# Side-chain swaps in a minibinder against a DUF3024 protein

The target is a DUF3024 domain-containing protein from Micrococcaceae.

Target sequence: MNPDLLAHATEFAFDPEGASFGDKEVHHFTVTVARRSADKWAVLWMNRCWNKRTQSWEYESLPSSRTKKFLRNARCSPDEAVWIAAGKPDTLAVMDKTWLDFRAIHALQDANQQ

Starting binder: GNIRIFFGNHVYEIDRKYKDGLAFALYLYRKFSPEQIVKMARELKKAFEENDEDKVKEILRKNGFTDVEDLVEVAKSFVSFLDELEKQ

Folding the sequences together gives this model.
């Protein structure tokens, strides 16, 4: 194993169950873990980042406006970020629908177009 | 679903089942030298091939882990993740 591969990684994207990248609307349910510095990574979803203290997705202000408290709670080690992110795609809701709900809608829509 | 790993202009794609192995690898890269990680991975792989769970726990304890009973499945995921990554 070449140890430099993981040392150079900048992002991990977690797709929802049963999805492939490029599936219709899958990006609404993808959670990404993105490097901000070596030990400070963010868990991201649709322009929001995960706040560990509030346990909620929060919009992120411009970099110059971010407080130390916000950054402490919205940044984590890369291993922690992966553990936080890995199961989240399946639990997210957009307009009160999960990925599985949207997949069922897409299948019905495709059937009706025939 | 999959995990897409981005580095430079390259993307690796692995199955979501390797999530715990990925997290453990990232933890190890923060705490251990590359040489220590390679040695640990080699020893764990051999112990898993021999179906020797007691040896797996011994290797983990030797490297400073506690509550190693809870880490056996994570260590298995780690070895499998590294093998999968090597194939790409």
């Amino acid at each position: 194993m070449n140890p430099d591969l993981l040392a150079h990684a900048t992002e991990f994207a977690f797709d929802p169950e049963g999805a492939s990248f490029g599936d219709k609307e899958v990006h609404h349910f993808t959670v990404t873990v993105a490097r901000r510095s070596a030990d400070k990574w963010a868990v991201l979803w649709m322009n929001r980042c995960w706040n560990k203290r509030t346990q909620s997705w929060e919009y992120e202000s411009l970099p110059s406006s971010r407080t130390k408290k916000f950054l402490r709670n919205a940044r984590c080690s890369p291993d922690e970020a992966v553990w936080i992110a890995a199961g989240k795609p399946d639990t997210l809701a957009v307009m009160d629908k999960t990925w599985l709900d949207f997949r069922a809608i897409h299948a019905l829509q495709d059937a009706n177009q025939q | 679903g999959n995990i897409r790993i981005f580095f430079g202009n390259h993307v690796y794609e692995i199955d979501r089942k390797y999530k715990d192995g990925l997290a453990f690898a990232l933890y190890l890269y923060r705490k251990f030298s590359p040489e220590q990680i390679v040695k640990m991975a080699r020893e764990l792989k051999k112990a898993f091939e021999e179906n020797d769970e007691d040896k797996v726990k011994e290797i983990l304890r030797k490297n400073g882990f506690t509550d190693v009973e809870d880490l056996v499945e994570v260590a298995k995921s780690f070895v499998s993740f590294l093998d999968e990554l090597e194939k790409q």

All structures and binding effects described here are predicted by computer, not measured.

## 1. Lys19Tyr and Arg30Asn

With Lys19Tyr and Arg30Asn in the binder's first helix, predicted binding is essentially unchanged. Tyr19 keeps the lysine's contact with target Ala86 and adds target Trp83. Asn30, short and neutral, loses the salt bridge to target Asp79 and only grazes the surface. The effects may cancel, or both may be small. The starting design remains the template, the best design so far, on which each variant is built and against which it is judged.

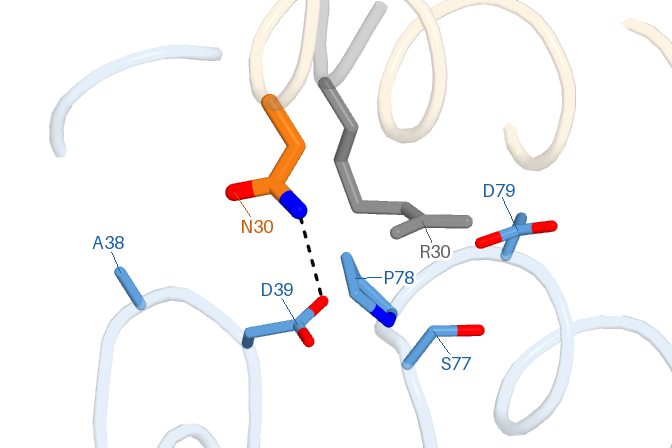
Arg30Asn beside target Ser77, Pro78 and Asp79, with the old side chain gray, the new one orange and target residues blue. Dashes in these pictures mark polar contacts in a single prediction; a bond that most other predictions lack is treated as absent in the text.

## 2. Arg16Tyr

Arg16Tyr, in the binder's first helix, is predicted to diminish binding. The arginine forms salt bridges with target Glu17 and Asp90. Tyrosine preserves a hydrogen bond to the backbone of target Asp15 and rests against target Phe14, but its ring apparently cannot make up for the lost charge pairing. Arg16 stays.

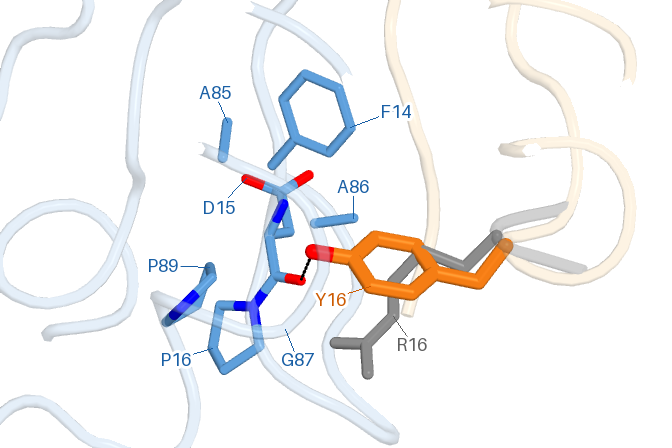
Arg16Tyr near target Phe14, Asp15 and Ala86.

## 3. Leu26Lys and Leu82Phe

Predicted affinity is much lower with Leu26Lys in the binder's first helix and Leu82Phe in its fourth. Leu26 lies against target Phe12, Pro78 and Asp79. Lysine keeps these neighbors and reaches target Trp41, but burying a charge in mostly nonpolar surroundings is probably costly. Binder residue 82 meanwhile trades target Met1 for Pro3 and may share the blame. Neither swap is kept.

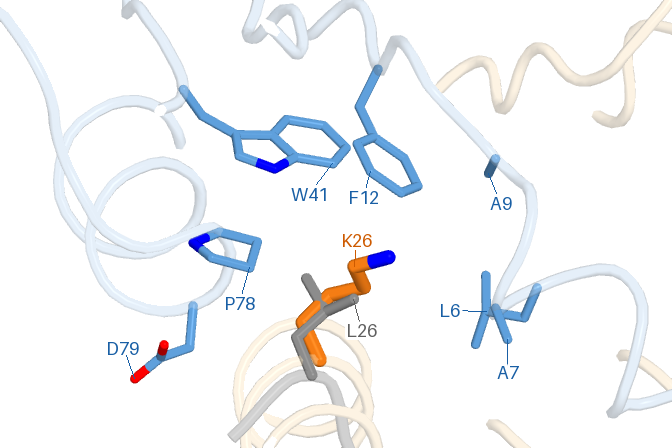
Leu26Lys among target Phe12, Trp41, Pro78 and Asp79.

## 4. Tyr29Leu

Tyr29Leu, in the binder's first helix, is predicted to boost binding. Tyrosine touches target Pro3 and Leu6, whereas leucine meets target Leu6 and Ala7. Elsewhere, binder Ile37, Lys45 and Leu85 gain contacts with target Pro3, Met1 and Leu6, respectively. The smaller aliphatic side chain may let the target's N-terminal helix settle more snugly against the binder. This variant becomes the template.

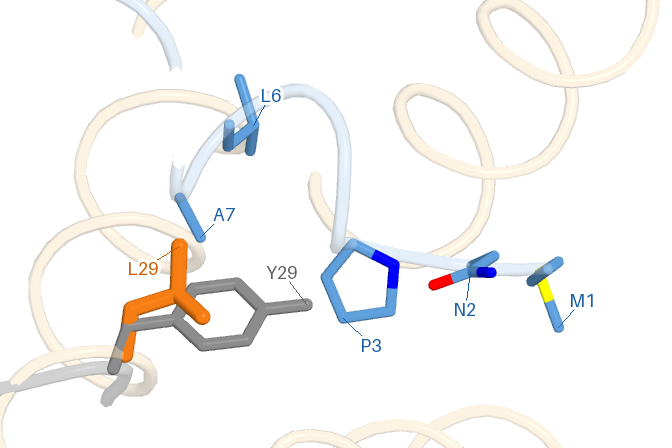
Tyr29Leu beside target Pro3, Leu6 and Ala7.

## 5. Arg4Ile and Ile5Leu

When the binder's first strand takes Arg4Ile and Ile5Leu, predicted binding is reduced. Ile4 still touches target Ala13 and Phe21 but cannot form arginine's salt bridge to target Asp15. Leu5 keeps target Phe12 and loses target Leu6, while binder Phe6 loses its backbone hydrogen bonds to target Thr10 and Glu11. Lost charge and looser strand pairing could each contribute. The template stands.

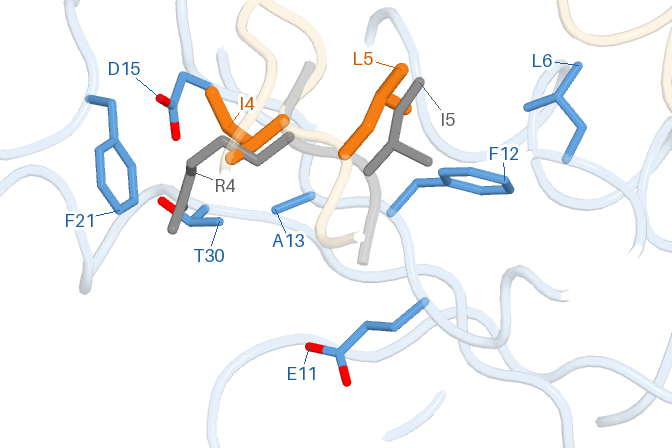
Arg4Ile and Ile5Leu facing target Leu6, Phe12, Asp15 and Phe21.

## 6. Leu22Phe and Ala25Gly

Leu22Phe and Ala25Gly, both in the binder's first helix, lower predicted affinity. Phe22 retains leucine's contacts with target Leu6, Phe12 and Val82 and adds Phe14, while Gly25 gives up a faint contact with target Leu6. The ring may crowd the paired strands, since binder Phe6 loses its backbone bond to target Thr10, and glycine tends to destabilize helices. Both swaps are dropped.

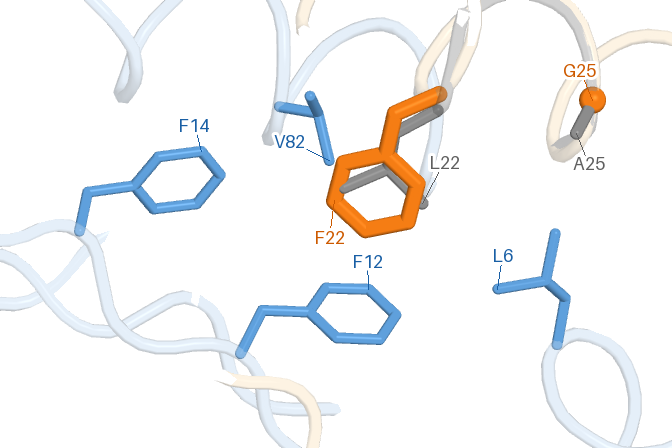
Leu22Phe and Ala25Gly near target Leu6, Phe12, Phe14 and Val82.

## 7. Gln36Thr

Gln36Thr, in the binder's second helix, leaves predicted binding about the same. Neither side chain makes lasting contact with the target, which probably explains the indifference. The template keeps Gln36.

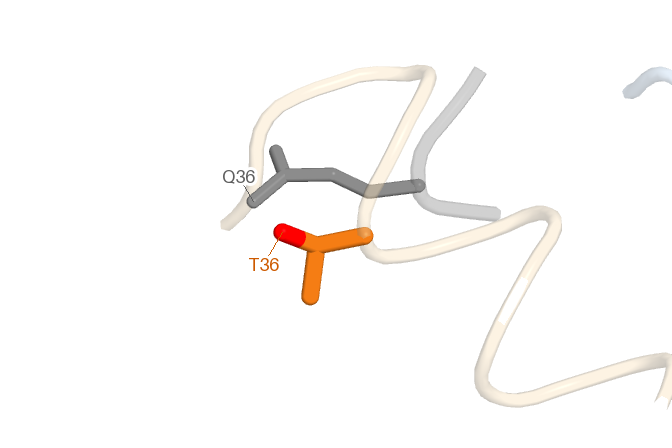
Gln36Thr, with no target residue close enough to draw.

## 8. Gly1Pro and Tyr27Phe

Gly1Pro at the binder's N-terminus and Tyr27Phe in its first helix are together predicted to diminish binding. Glycine makes a backbone hydrogen bond with target Pro16; the more constrained proline loses it and merely brushes target Ala19. Phe27 still lies against target Asp79, though without a hydroxyl it may suit that acidic neighbor less. Either swap could be responsible, and neither is retained.

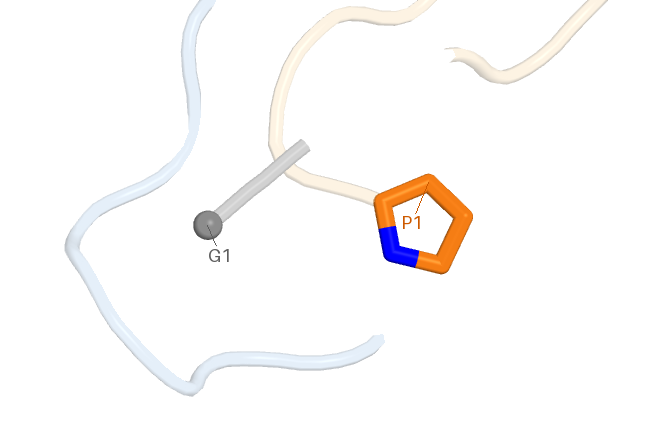
Gly1Pro, with the old binder overlaid on the new pose and no target residue near enough to draw.

## 9. Leu26Val and Val79Met

With Leu26Val in the binder's first helix and Val79Met in its fourth, predicted binding is sharply reduced. Val26 keeps leucine's target partners, Phe12, Pro78 and Asp79, but is shorter and less favorable in a helix. Met79 loses valine's marginal contact with target Met1, and binder Lys45 and Leu85 also lose or exchange contacts. These shifts do not readily explain so large a drop. The template is unaltered.

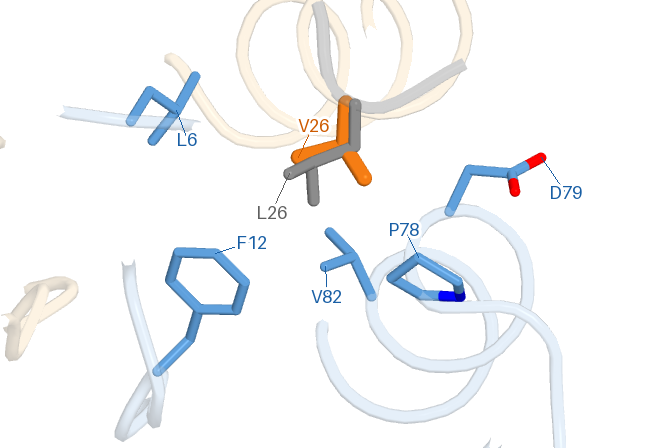
Leu26Val beside target Phe12, Pro78 and Asp79.

## 10. Arg4Val and Pro34Phe

Predicted affinity is lower for Arg4Val, in the binder's first strand, combined with Pro34Phe, in its second helix. Val4 preserves the backbone bond to target Ala13 but loses the packing against target Ala13 and Phe21 and the salt bridge to Asp15. Phe34 reaches target Asp4 and Ala7, where proline only skims target Pro3. The strand's losses plausibly outweigh this gain, and the variant is set aside.

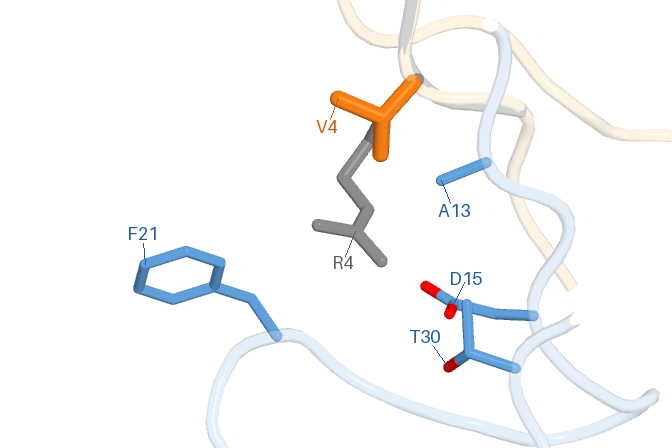
Arg4Val opposite target Ala13, Asp15 and Phe21.

## 11. Ala23Arg and Leu26Ala

Ala23Arg and Leu26Ala, in the binder's first helix, are predicted to diminish binding greatly. Arg23 extends beyond alanine's contact with target Val82 to Asp79 and Trp83, without forming a salt bridge. Ala26 no longer reaches target Phe12, and binder Leu22 loses target Leu6. A gap in the hydrophobic center is a likely cause, although the swaps are not tested separately. Neither carries forward.

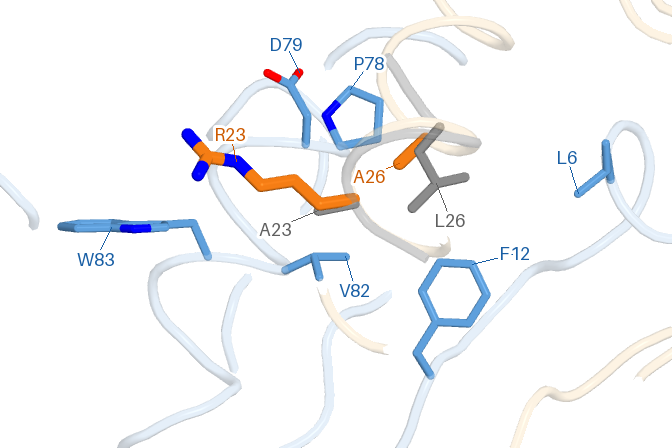
Leu26Ala and Ala23Arg near target Phe12, Asp79, Val82 and Trp83.

## 12. Phe7Ala and Phe81Leu

With Phe7Ala in the binder's first strand and Phe81Leu in its fourth helix, predicted binding is improved. Phe7 leans on target Leu5 and His8, whereas alanine sits against target Ala9. Leu81 retains only a trace of phenylalanine's contact with target Leu6, and binder Leu29 gains target Pro3. Less bulk may ease the fit around the target's N-terminal helix, but neither swap can be credited alone. Both enter the template.

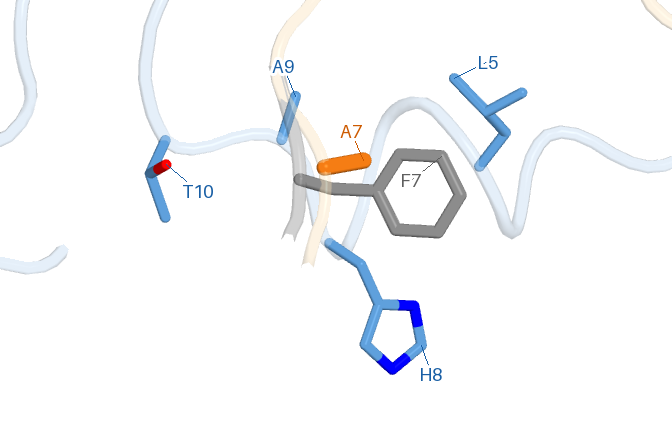
Phe7Ala beside target Leu5, His8, Ala9 and Thr10.

## 13. Ile37Val

After Ile37Val in the binder's second helix, predicted affinity is practically unchanged. Either side chain touches target Pro3, and binder Val38 now joins in, so isoleucine's extra carbon seems dispensable. The template retains Ile37.

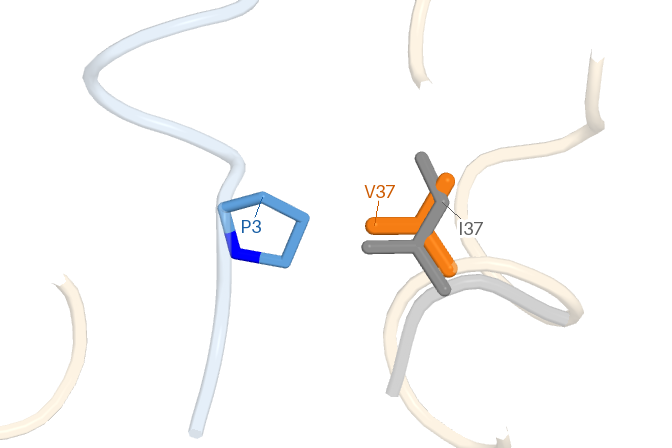
Ile37Val next to target Pro3.

## 14. Leu26Trp

Leu26Trp, in the binder's first helix, makes predicted affinity far lower. Tryptophan keeps leucine's contacts with target Phe12, Pro78 and Asp79 and adds Leu6 and Trp41, while binder Ile5 loses target Leu6. The large ring probably overfills a site that leucine fits, showing that extra contacts need not help. Leu26 stays.

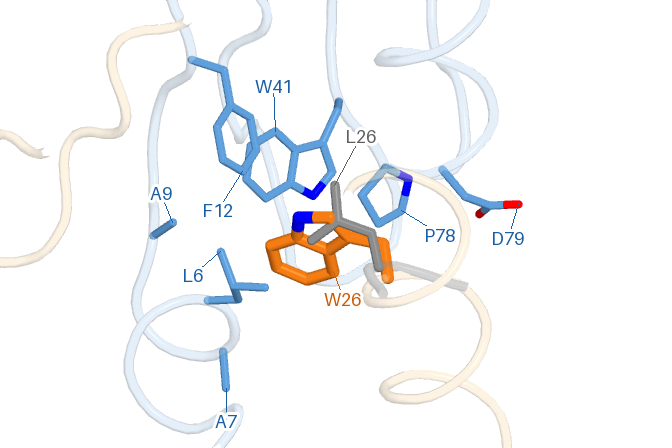
Leu26Trp among target Leu6, Phe12, Trp41 and Pro78.

## 15. Arg4Gln and Arg30Phe

Arg4Gln in the binder's first strand and Arg30Phe in its first helix reduce predicted binding. Gln4 replaces the salt bridge to target Asp15 with a hydrogen bond and loses the packing against target Ala13 and Phe21. Phe30 leaves target Ser77, Pro78 and Asp79 for Asp39. Because variant 1 tolerates losing Arg30, position 4 is a reasonable suspect, though unproven. Both arginines remain.

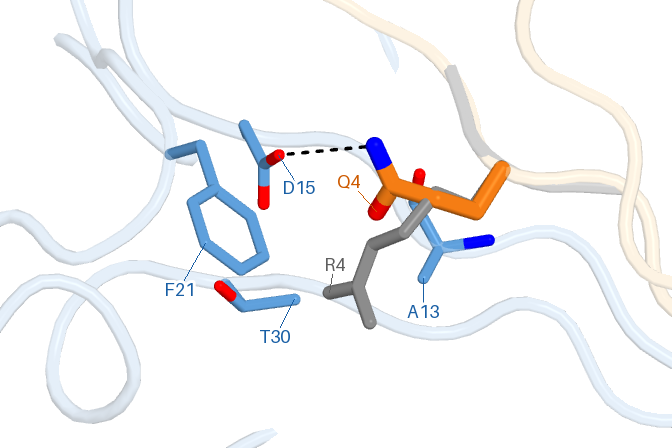
Arg4Gln facing target Ala13, Asp15 and Phe21.

## 16. Leu22Ile and Arg30Ala

For Leu22Ile with Arg30Ala, both in the binder's first helix, predicted binding is greatly reduced. Ile22 keeps target Phe12 but loses target Leu6 and Val82, perhaps because it branches closer to the backbone. Ala30 touches target Asp39 and forfeits the salt bridge to target Asp79. Variant 1 suggests that this bridge alone may not explain the drop. The template is kept.

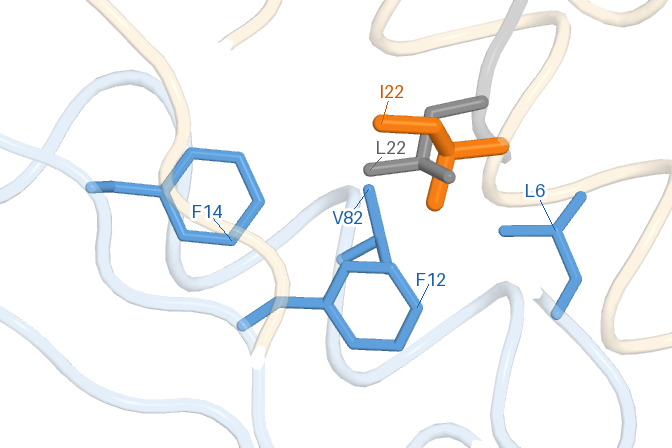
Leu22Ile among target Leu6, Phe12, Phe14 and Val82.

## The resulting design and what the target favors

The best design is variant 12, which carries Tyr29Leu, Phe7Ala and Phe81Leu. Its modelled interface is confident, and its predicted binding is much improved over the start.

Final binder: GNIRIFAGNHVYEIDRKYKDGLAFALYLLRKFSPEQIVKMARELKKAFEENDEDKVKEILRKNGFTDVEDLVEVAKSFVSLLDELEKQ

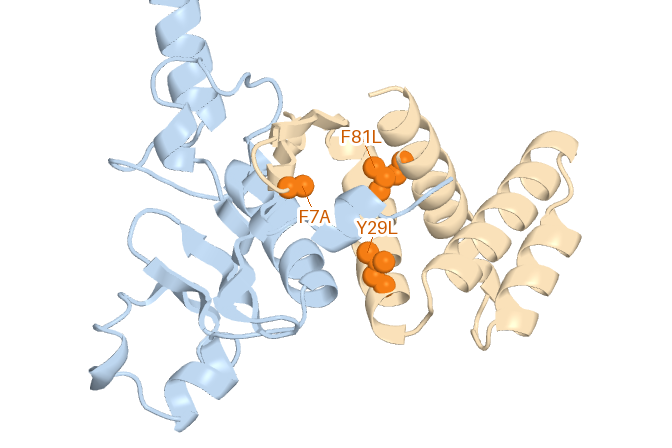
The whole final complex, with the target pale blue, the binder pale orange and side chains that differ from the start as orange spheres.

The predictions favor a binder whose first strand pairs with target residues Thr10 to Asp15, beside a helix that covers target Leu6, Phe12, Pro78 and Val82 with leucines at binder positions 22 and 26. Every variant that makes position 26 smaller, larger or charged fares far worse, although only tryptophan is tested alone. Variants with phenylalanine or isoleucine at position 22 also lose ground.

Around this hydrophobic center, the predictions favor arginines: binder Arg16 for target Glu17 and Asp90 and, judging from paired swaps, binder Arg4 for target Asp15 and Phe21. The case for binder Arg30 is weaker.

Near the target's N-terminal helix, they favor modest aliphatic side chains over aromatic rings, namely binder Leu29 and the combination of Ala7 with Leu81. Binder positions 36 and 37 tolerate the conservative swaps tried. The changes to avoid are those that reshape the central leucines, remove the positive charge at binder positions 4 and 16, or loosen the backbone pairing with the target.